Target, a bacterial peptidyl-prolyl cis-trans isomerase: MKKSLLTGLVLSALSLPSFATEVDIHTNLGNIRVDLNEQAAPNTVKNFLRYVDEGFYEGVIFHRVIKGFMVQGGGFTPDLERKTTHRAIAYEGNNGLYNQRGTLAMARTNDPNSATSQFFINHVDNAFLNHGARGGAGYTVFAEVISGMEVVDQIANVPTRTVGSYQNVPSTPVTIEKITRVN

Starting binder, a nanobody (VHH) of 123 residues: QVQLQESGGGLVQAGDSLRLSCAASGRTLSIFTMGWFRQAPGKEREFVAASDWTTSYADSVKGRFTISRNNAKNTVYLQMNSLKPEDTAVYYCVASTSPNFDSMSKPSDYAYWGQGTQVTVSS

Folding the sequences together gives this model.
């Protein structure tokens, strides 16, 4: 009569490891590894990976760097010429992710449906960028840094200056050499 | 929250200069695109100038008006030279959420608006 009672532990079965899409952002200041959240921002991640797979980000800079706020790149060459992009994507920022230190979000115009290739990495927590923080759309978080946050901090601390009418430009270009898939 | 307060408006004669100021409170200006719109009586709000990581102007003011900013003082300026009677309007300081990247020349591009300052240019 002792045996048949041991069978009551099936509920822990669903701890499957999460398979995440990861990329390495190779910069001239070091490497940044990020985990892309396809579940929270599926079209945003698809769009970002499209640019990655096309080699679009090769030689593109972090053109706008603000210590204590964010580091922004993905749209300009070192001579500050904007690259031609694909069509803008729809806003996915109501996805339960927050603009916290080390997260990646899409840059855009004031139209929430205007993101293309530009992204930023939050240097600090930026709750005012979150969906609903100003009564409407925020900025779509789609990834987080899982390795190399010290490289992000280095980028955030580079000297900046005004170049012509451009503000907060790194005095020495911070260049994305390439972005590669890890898996 | 950002609060914007314009100053420096007034009555001037054609050919004169004025400098408008816009003080921001609540947040530092370095994270915002800042700009100026104007509205003449009975007309729609018209783009004047924007300063973000680049600078742009409406064709009607290019060469006469200069936008500038002092992020340390949380202030944006509009220097208006060679004023014409057609420049008569209420001038609004505007701001939007950074990290925006494109030309922002429509009123709908801006989340925050000041109260406005009157500029009157007599002939």
């Amino acid at each position: 009569m002792k045996k048949s009672l041991l069978t009551g532990l099936v509920l822990s079965a669903l701890s499957l490891p999460s398979f995440a899409t990861e990329v390495d952002i190779h910069t001239n200041l070091g490497n940044i590894r990020v985990d892309l959240n396809e579940q929270a921002a599926p079209n945003t991640v698809k769009n970002f990976l499209r640019y990655v797979d096309e080699g679009f980000y090769e030689g593109v800079i972090f053109h706008r760097v603000i210590k204590g706020f964010m580091v922004q790149g993905g749209g300009f060459t070192p001579d500050l010429e904007r690259k031609t992009t694909h069509r803008a994507i729809a806003y996915e920022g109501n996805n339960g992710l927050y603009n916290q230190r080390g997260t990646l979000a899409m840059a855009r115009t004031n139209d929430p449906n205007s993101a293309t290739s530009q992204f930023f990495i939050n240097h600090v927590d930026n709750a005012f960028l979150n969906h609903g923080a100003r009564g409407g759309a925020g900025y779509t978080v789609f990834a987080e840094v899982i390795s190399g946050m010290e490289v992000v901090d280095q980028i955030a601390n580079v000297p900046t200056r005004t170049v012509g009418s451009y503000q907060n430009v790194p005095s020495t270009p911070v260049t994305i050499e390439k972005i590669t898939r890890v898996n | 929250q950002v609060q914007l307060q314009e100053s420096g408006g007034g009555l001037v004669q054609a050919g004169d200069s004025l400098r408008l100021s816009c003080a921001a409170s609540g947040r530092t200006l370095s994270i915002f695109t800042m700009g100026w719109f104007r509205q003449a009586p009975g007309k729609e709000r018209e783009f004047v100038a924007a300063s973000d990581w680049t600078t742009s102007y409406a064709d009607s003011v290019k060469g006469r008006f200069t936008i500038s900013r002092n992020n340390a003082k949380n202030t944006v300026y509009l220097q208006m030279n060679s004023l014409k009677p057609e420049d008569t309007a209420v001038y609004y300081c505007v701001a939007s959420t950074s990290p925006n990247f494109d030309s922002m020349s429509k009123p709908s591009d801006y989340a925050y608006w000041g109260q406005g300052t009157q500029v009157t240019v007599s002939s």

Numbering runs sequentially along each chain rather than following an antibody scheme. Every structure and binding effect described here is computed, not measured.

The site consists mostly of target loops and strands. In the starting model, the binder's CDR3 lies among the target's Phe69, Phe120, Leu129 and Tyr139 and runs along its Ala107 to Asn110 loop. CDR2 meets the target's Arg64, Phe76, Tyr166 and Gln167, while CDR1 touches its Phe69 and Phe128. The starting binder serves as the first lead.

## Variant 1: A111Y

Versus the starting binder, the A111Y variant is predicted to be the stronger binder. Ala111, in CDR3, only grazes the target's Asn110. Tyrosine rests against the target's Arg134, and the binder's Asp109 gains a hydrogen bond to Asn110. An aromatic ring is a good partner for arginine's flat, charged end, which may explain the gain. A111Y is carried forward.

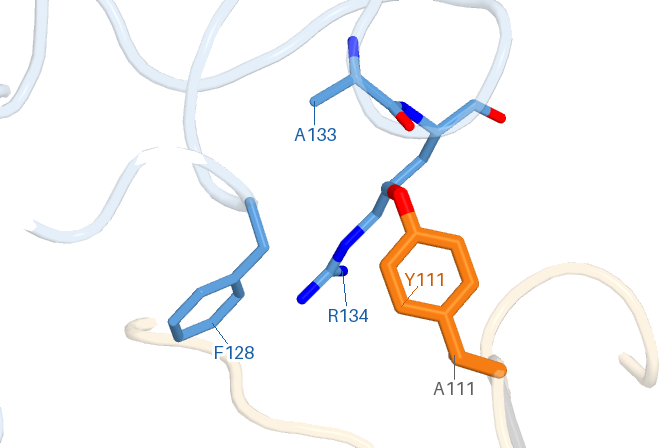
A111Y near target Phe128 and Arg134, with the old binder laid onto the new pose; the old side chain is gray, the new one orange and target residues blue. Each close-up shows one of several predicted models, with close polar atoms joined by dashes; the description keeps to bonds found in a majority of the models.

## Variant 2: F101Q

F101Q probably impairs binding, according to the prediction. Phe101, in CDR3, lies against the target's Arg82, Ala107, Arg108, Thr109 and Gln118. Glutamine keeps the backbone hydrogen bond with Arg108 and adds hydrogen bonds to target Arg82, Ser114 and Thr116. These apparently do not repay the cost of taking a polar amide out of water and giving up a hydrophobic side chain. Phe101 stays.

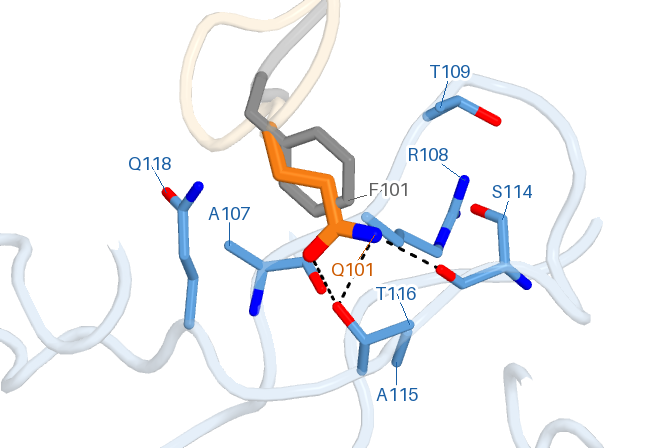
F101Q among target Ala107, Arg108, Ser114, Thr116 and Gln118.

## Variant 3: T97L

With T97L introduced, the predicted affinity for the target rises. Thr97, in CDR3, touches the target's Phe128 and hydrogen bonds through its backbone to Arg134. Leucine loses that bond but reaches both Phe69 and Phe128, a plausible benefit of a longer nonpolar side chain beside aromatic rings. Hydrogen bonds shift elsewhere too, with CDR2 losing its bonds to target Gln167, so the effect may not be purely local. T97L joins the current lead.

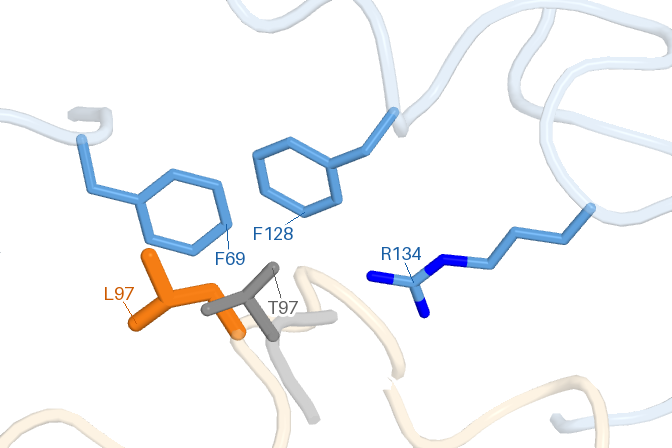
T97L beside target Phe69, Phe128 and Arg134.

## Variant 4: S98G

For the S98G variant, the computed result is a loss in binding relative to the current lead. Ser98, in CDR3, makes a backbone hydrogen bond to the target's Arg64. Glycine loses it and only brushes target Arg64, Leu129 and Tyr139. Its extra flexibility may loosen the loop that presents this bond. Ser98 is retained.

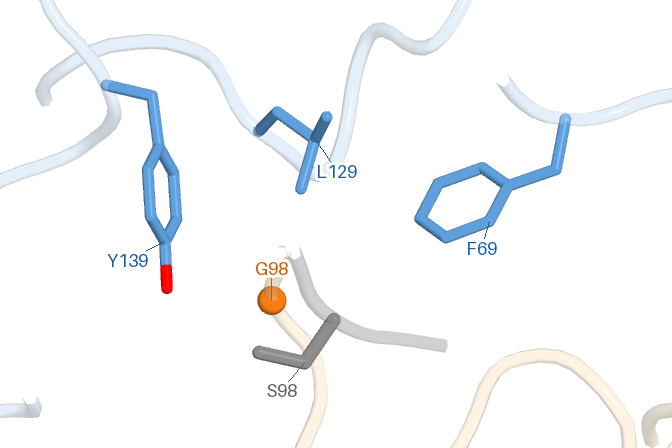
S98G near target Phe69, Leu129 and Tyr139.

## Variant 5: D52H

After D52H, the modelled interface is plausibly more stable. In the current lead, Asp52 of CDR2 forms a salt bridge with the target's Arg64, whereas histidine forms a hydrogen bond. Alone, that exchange does not explain a gain. However, the binder's neighboring Trp53 recovers its backbone hydrogen bond with target Gln167, so histidine may let CDR2 sit better. The substitution is kept.

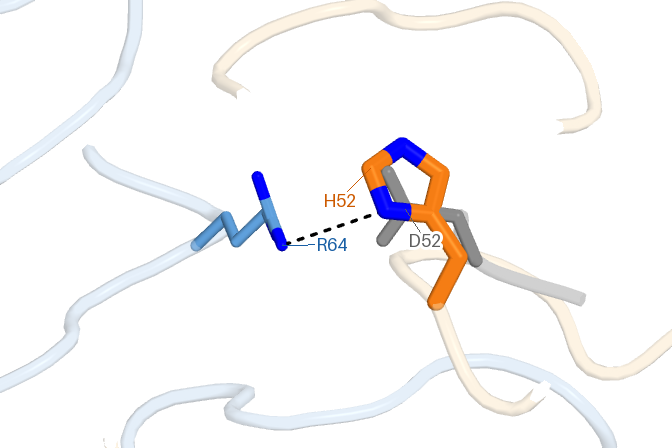
D52H beside target Arg64.

## Variant 6: D102Y

Versus the current lead, the D102Y variant is expected to be the weaker binder. Asp102, in CDR3, touches the target's Thr109 and hydrogen bonds to the backbone of Asn110. Tyrosine gives up that bond and engages target Arg82, which the binder's Phe101 then no longer contacts. The new ring seems to compete with its neighbor while sacrificing a useful link. Asp102 remains.

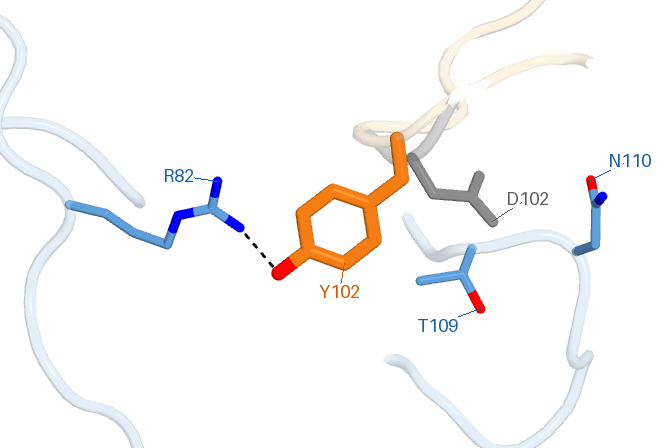
D102Y near target Arg82, Thr109 and Asn110.

## Variant 7: N100W

N100W is predicted to impair binding severely. Asn100, in CDR3, fits against the target's Thr109 and Tyr139 and hydrogen bonds to the latter. With tryptophan, the binder cannot be placed reliably, so its contacts cannot be interpreted. The large ring may simply not fit where a compact amide does. The current lead is unchanged.

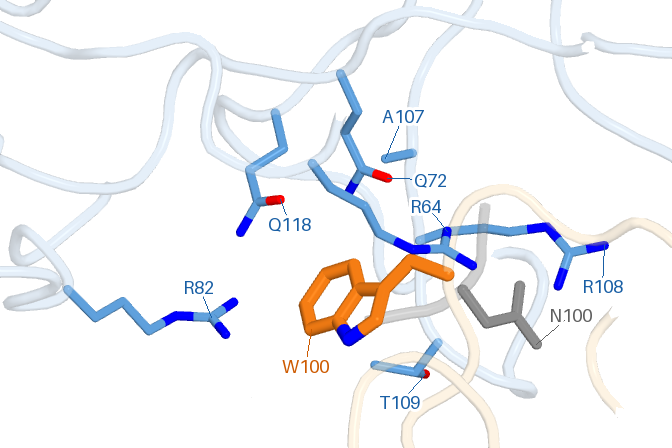
N100W with target Arg64, Gln72, Arg108 and Thr109.

## Variant 8: L97F

With L97F introduced, the computed affinity falls. Phenylalanine at this CDR3 position meets the target's Phe69 and Phe128, just as leucine does, so the contacts do not explain the loss. Perhaps leucine offers more reach than threonine while fitting more easily than a rigid ring. Leu97 is kept.

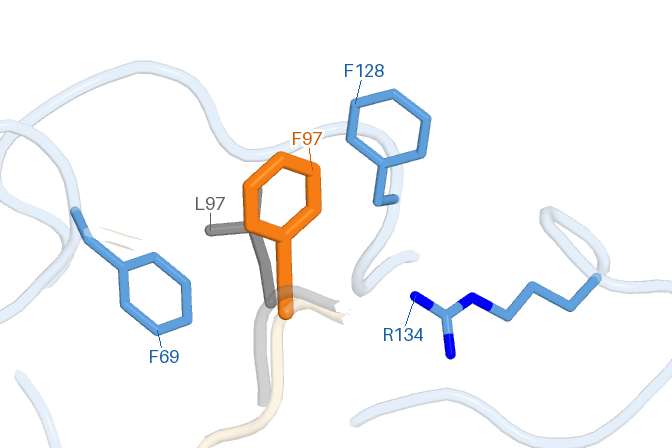
L97F beside target Phe69 and Phe128.

## Variant 9: F101L

For the F101L variant, predicted binding is on a par with the current lead. Leucine loses the target's Arg82 but retains the contacts with Ala107, Arg108, Thr109 and Gln118, including the backbone hydrogen bond. Taken with the glutamine result, this suggests that position 101 needs hydrophobic bulk more than an aromatic ring. With nothing gained, Phe101 stays.

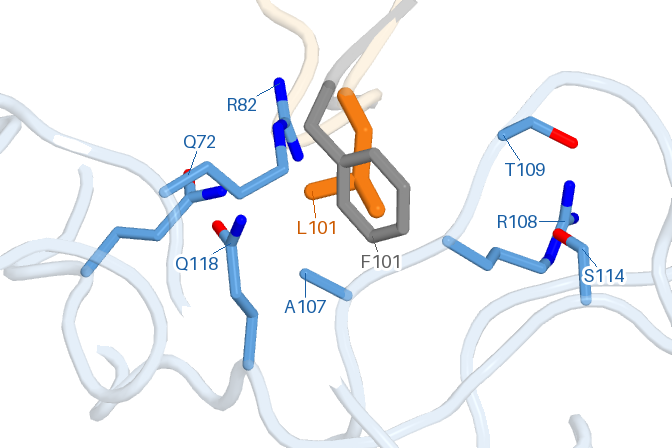
F101L among target Arg82, Ala107, Arg108, Thr109 and Gln118.

## Variant 10: N100G

After N100G, the modelled interface is much less stable. Glycine loses asparagine's fit against the target's Thr109 and its hydrogen bond to Tyr139, leaving only glancing contacts. Since removing and enlarging the side chain both fare badly, the position appears to need asparagine's particular size and polarity. Asn100 is retained.

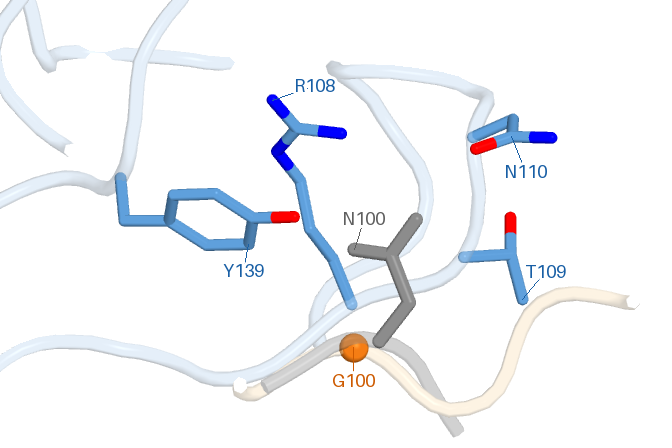
N100G near target Arg108, Thr109 and Tyr139.

## Variant 11: F101M

Versus the current lead, the F101M variant is predicted to bind about equally well. Methionine lets go of the target's Arg82 and Thr109 but keeps Ala107, Arg108 and Gln118, while the binder's Asp102 forms a salt bridge with Arg82. Glutamine loses the same packing yet fares worse, which points to its polarity as the likely problem. The current lead keeps Phe101.

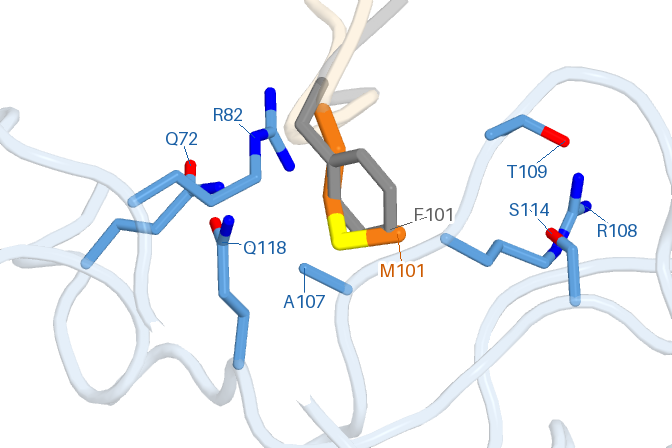
F101M among target Arg82, Ala107, Arg108, Thr109 and Gln118.

## Variant 12: T54I

T54I makes little difference to computed binding. Threonine and isoleucine at this CDR2 position both lean on the target's Tyr166. Both are branched near the backbone, and that shared shape may be all the contact requires. The substitution is not adopted.

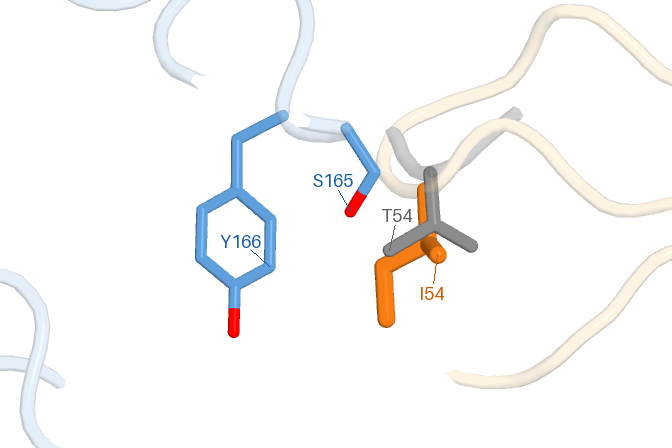
T54I beside target Ser165 and Tyr166.

## Variant 13: W53M

With W53M introduced, the predicted affinity holds about steady. Trp53, in CDR2, spreads across the target's His63, Arg64, Phe76, Tyr166, Gln167 and Val169. Methionine keeps Arg64, Phe76, Tyr166 and the backbone hydrogen bond with Gln167. These may be the contacts that matter most, although new CDR3 hydrogen bonds to target Arg134 could mask a loss. Trp53 remains.

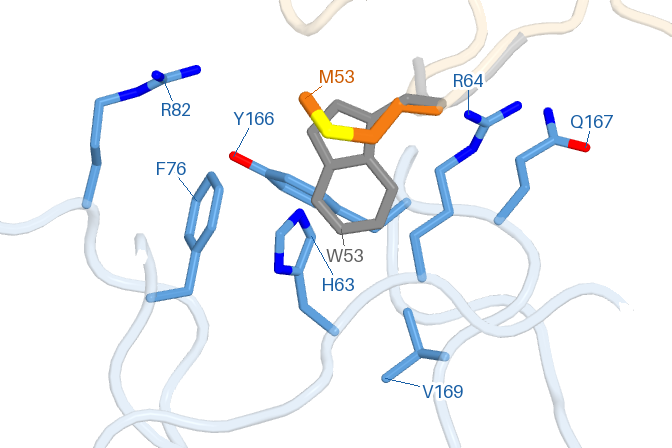
W53M among target His63, Arg64, Phe76, Tyr166, Gln167 and Val169.

## Variant 14: S98D

For the S98D variant, the computed result is a large loss in binding. Aspartate keeps the backbone hydrogen bond to the target's Arg64 and adds a bond to Tyr139, but the binder's Asn100 and Asp102 lose contacts with target Thr109 and Asn110, respectively. A charge near the target's nonpolar Phe69 and Leu129 may be costly and may disturb CDR3. Serine, small and neutral yet less flexible than glycine, stays.

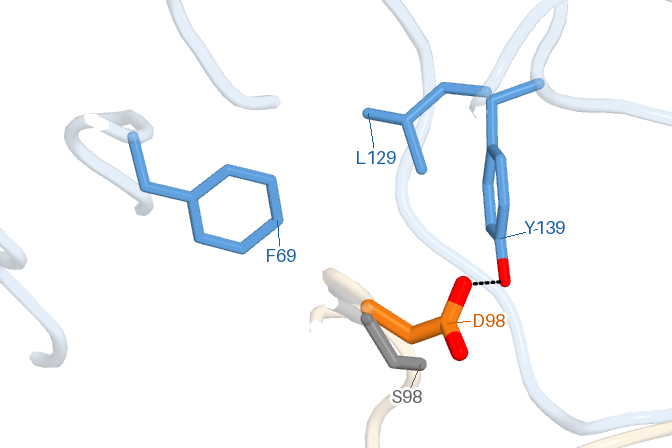
S98D near target Phe69, Leu129 and Tyr139.

## Variant 15: S30R

After S30R, the modelled interface is plausibly more stable. Ser30, in CDR1, scarcely reaches the target's Ile66. Arginine extends to the backbone of target Lys67 and forms a hydrogen bond. Since lysine is also positive, the benefit probably comes from reach and hydrogen bonding rather than attraction between charges. S30R is carried forward.

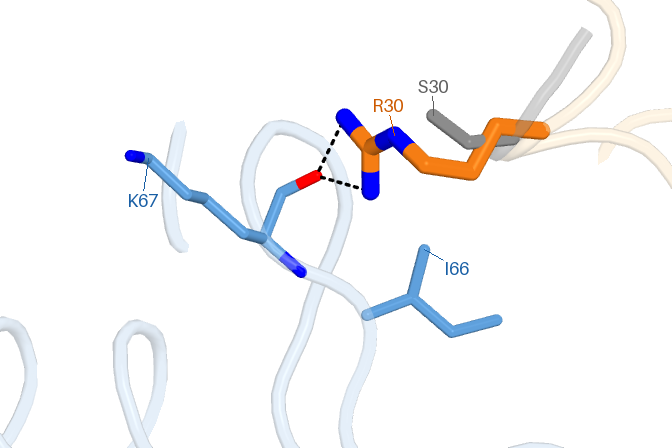
S30R beside target Ile66 and Lys67.

## Variant 16: Y111I

Versus the current lead, the Y111I variant is predicted to be the weaker binder. By now, Tyr111 contacts both Phe128 and Arg134 of the target. Isoleucine keeps only Arg134, and the binder's Asp109 loses its hydrogen bond to target Asn110. With alanine also inferior, a broad aromatic side chain seems to suit this position. Tyr111 is kept.

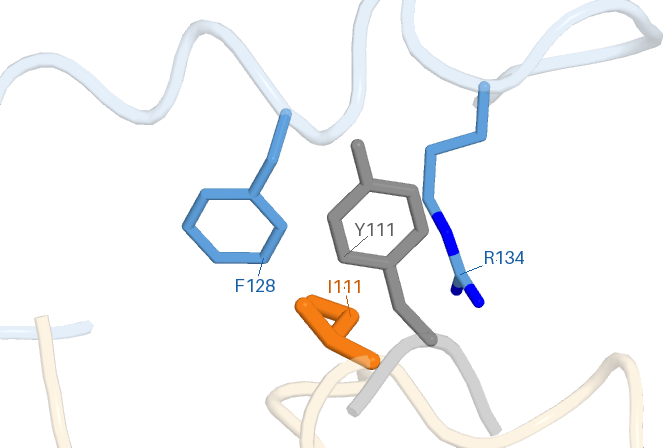
Y111I beside target Phe128 and Arg134.

## The resulting design

The best design overall combines S30R + D52H + T97L + A111Y. It is predicted to bind far better than the starting nanobody, and its interface is modelled with confidence.

Final sequence: QVQLQESGGGLVQAGDSLRLSCAASGRTLRIFTMGWFRQAPGKEREFVAASHWTTSYADSVKGRFTISRNNAKNTVYLQMNSLKPEDTAVYYCVASLSPNFDSMSKPSDYYYWGQGTQVTVSS

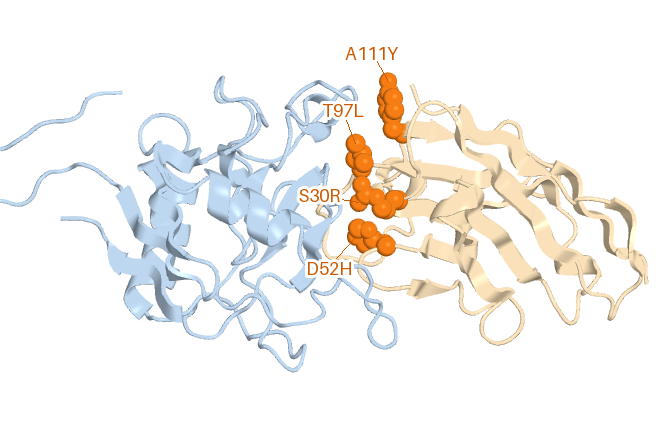
The whole final complex, with the target pale blue, the binder pale orange and the side chains that differ from the start as orange spheres.

## What this target wants from a binder

The predictions favor preserving the center of CDR3. The binder's Ser98 and Asn100 are the most sensitive positions tested, apparently needing a small neutral side chain and a compact amide able to bond with target Tyr139. Between them, the untested Pro99 nestles against target Phe120, Leu129 and Tyr139. Binder position 101 suits phenylalanine, leucine or methionine, each keeping the backbone bond with target Arg108, and Asp102 links to the backbone of target Asn110.

Around this core, the models favor leucine at binder position 97 against target Phe69 and Phe128, tyrosine at 111 against target Phe128 and Arg134, and arginine at 30 to reach the backbone of target Lys67. Histidine is preferred to aspartate at binder position 52, perhaps indirectly, since it is not among the final model's main contacts. The rest of CDR2 looks more tolerant, accepting tryptophan or methionine at 53 and threonine or isoleucine at 54.

The predictions argue most strongly against a negative charge at binder position 98 and against tryptophan or glycine at 100. They also disfavor glycine at 98, a polar amide at 101, aromatic rings at 97 and 102, and smaller nonpolar side chains at 111. Extra hydrogen bonds appear to help only where the side chain also suits its surroundings.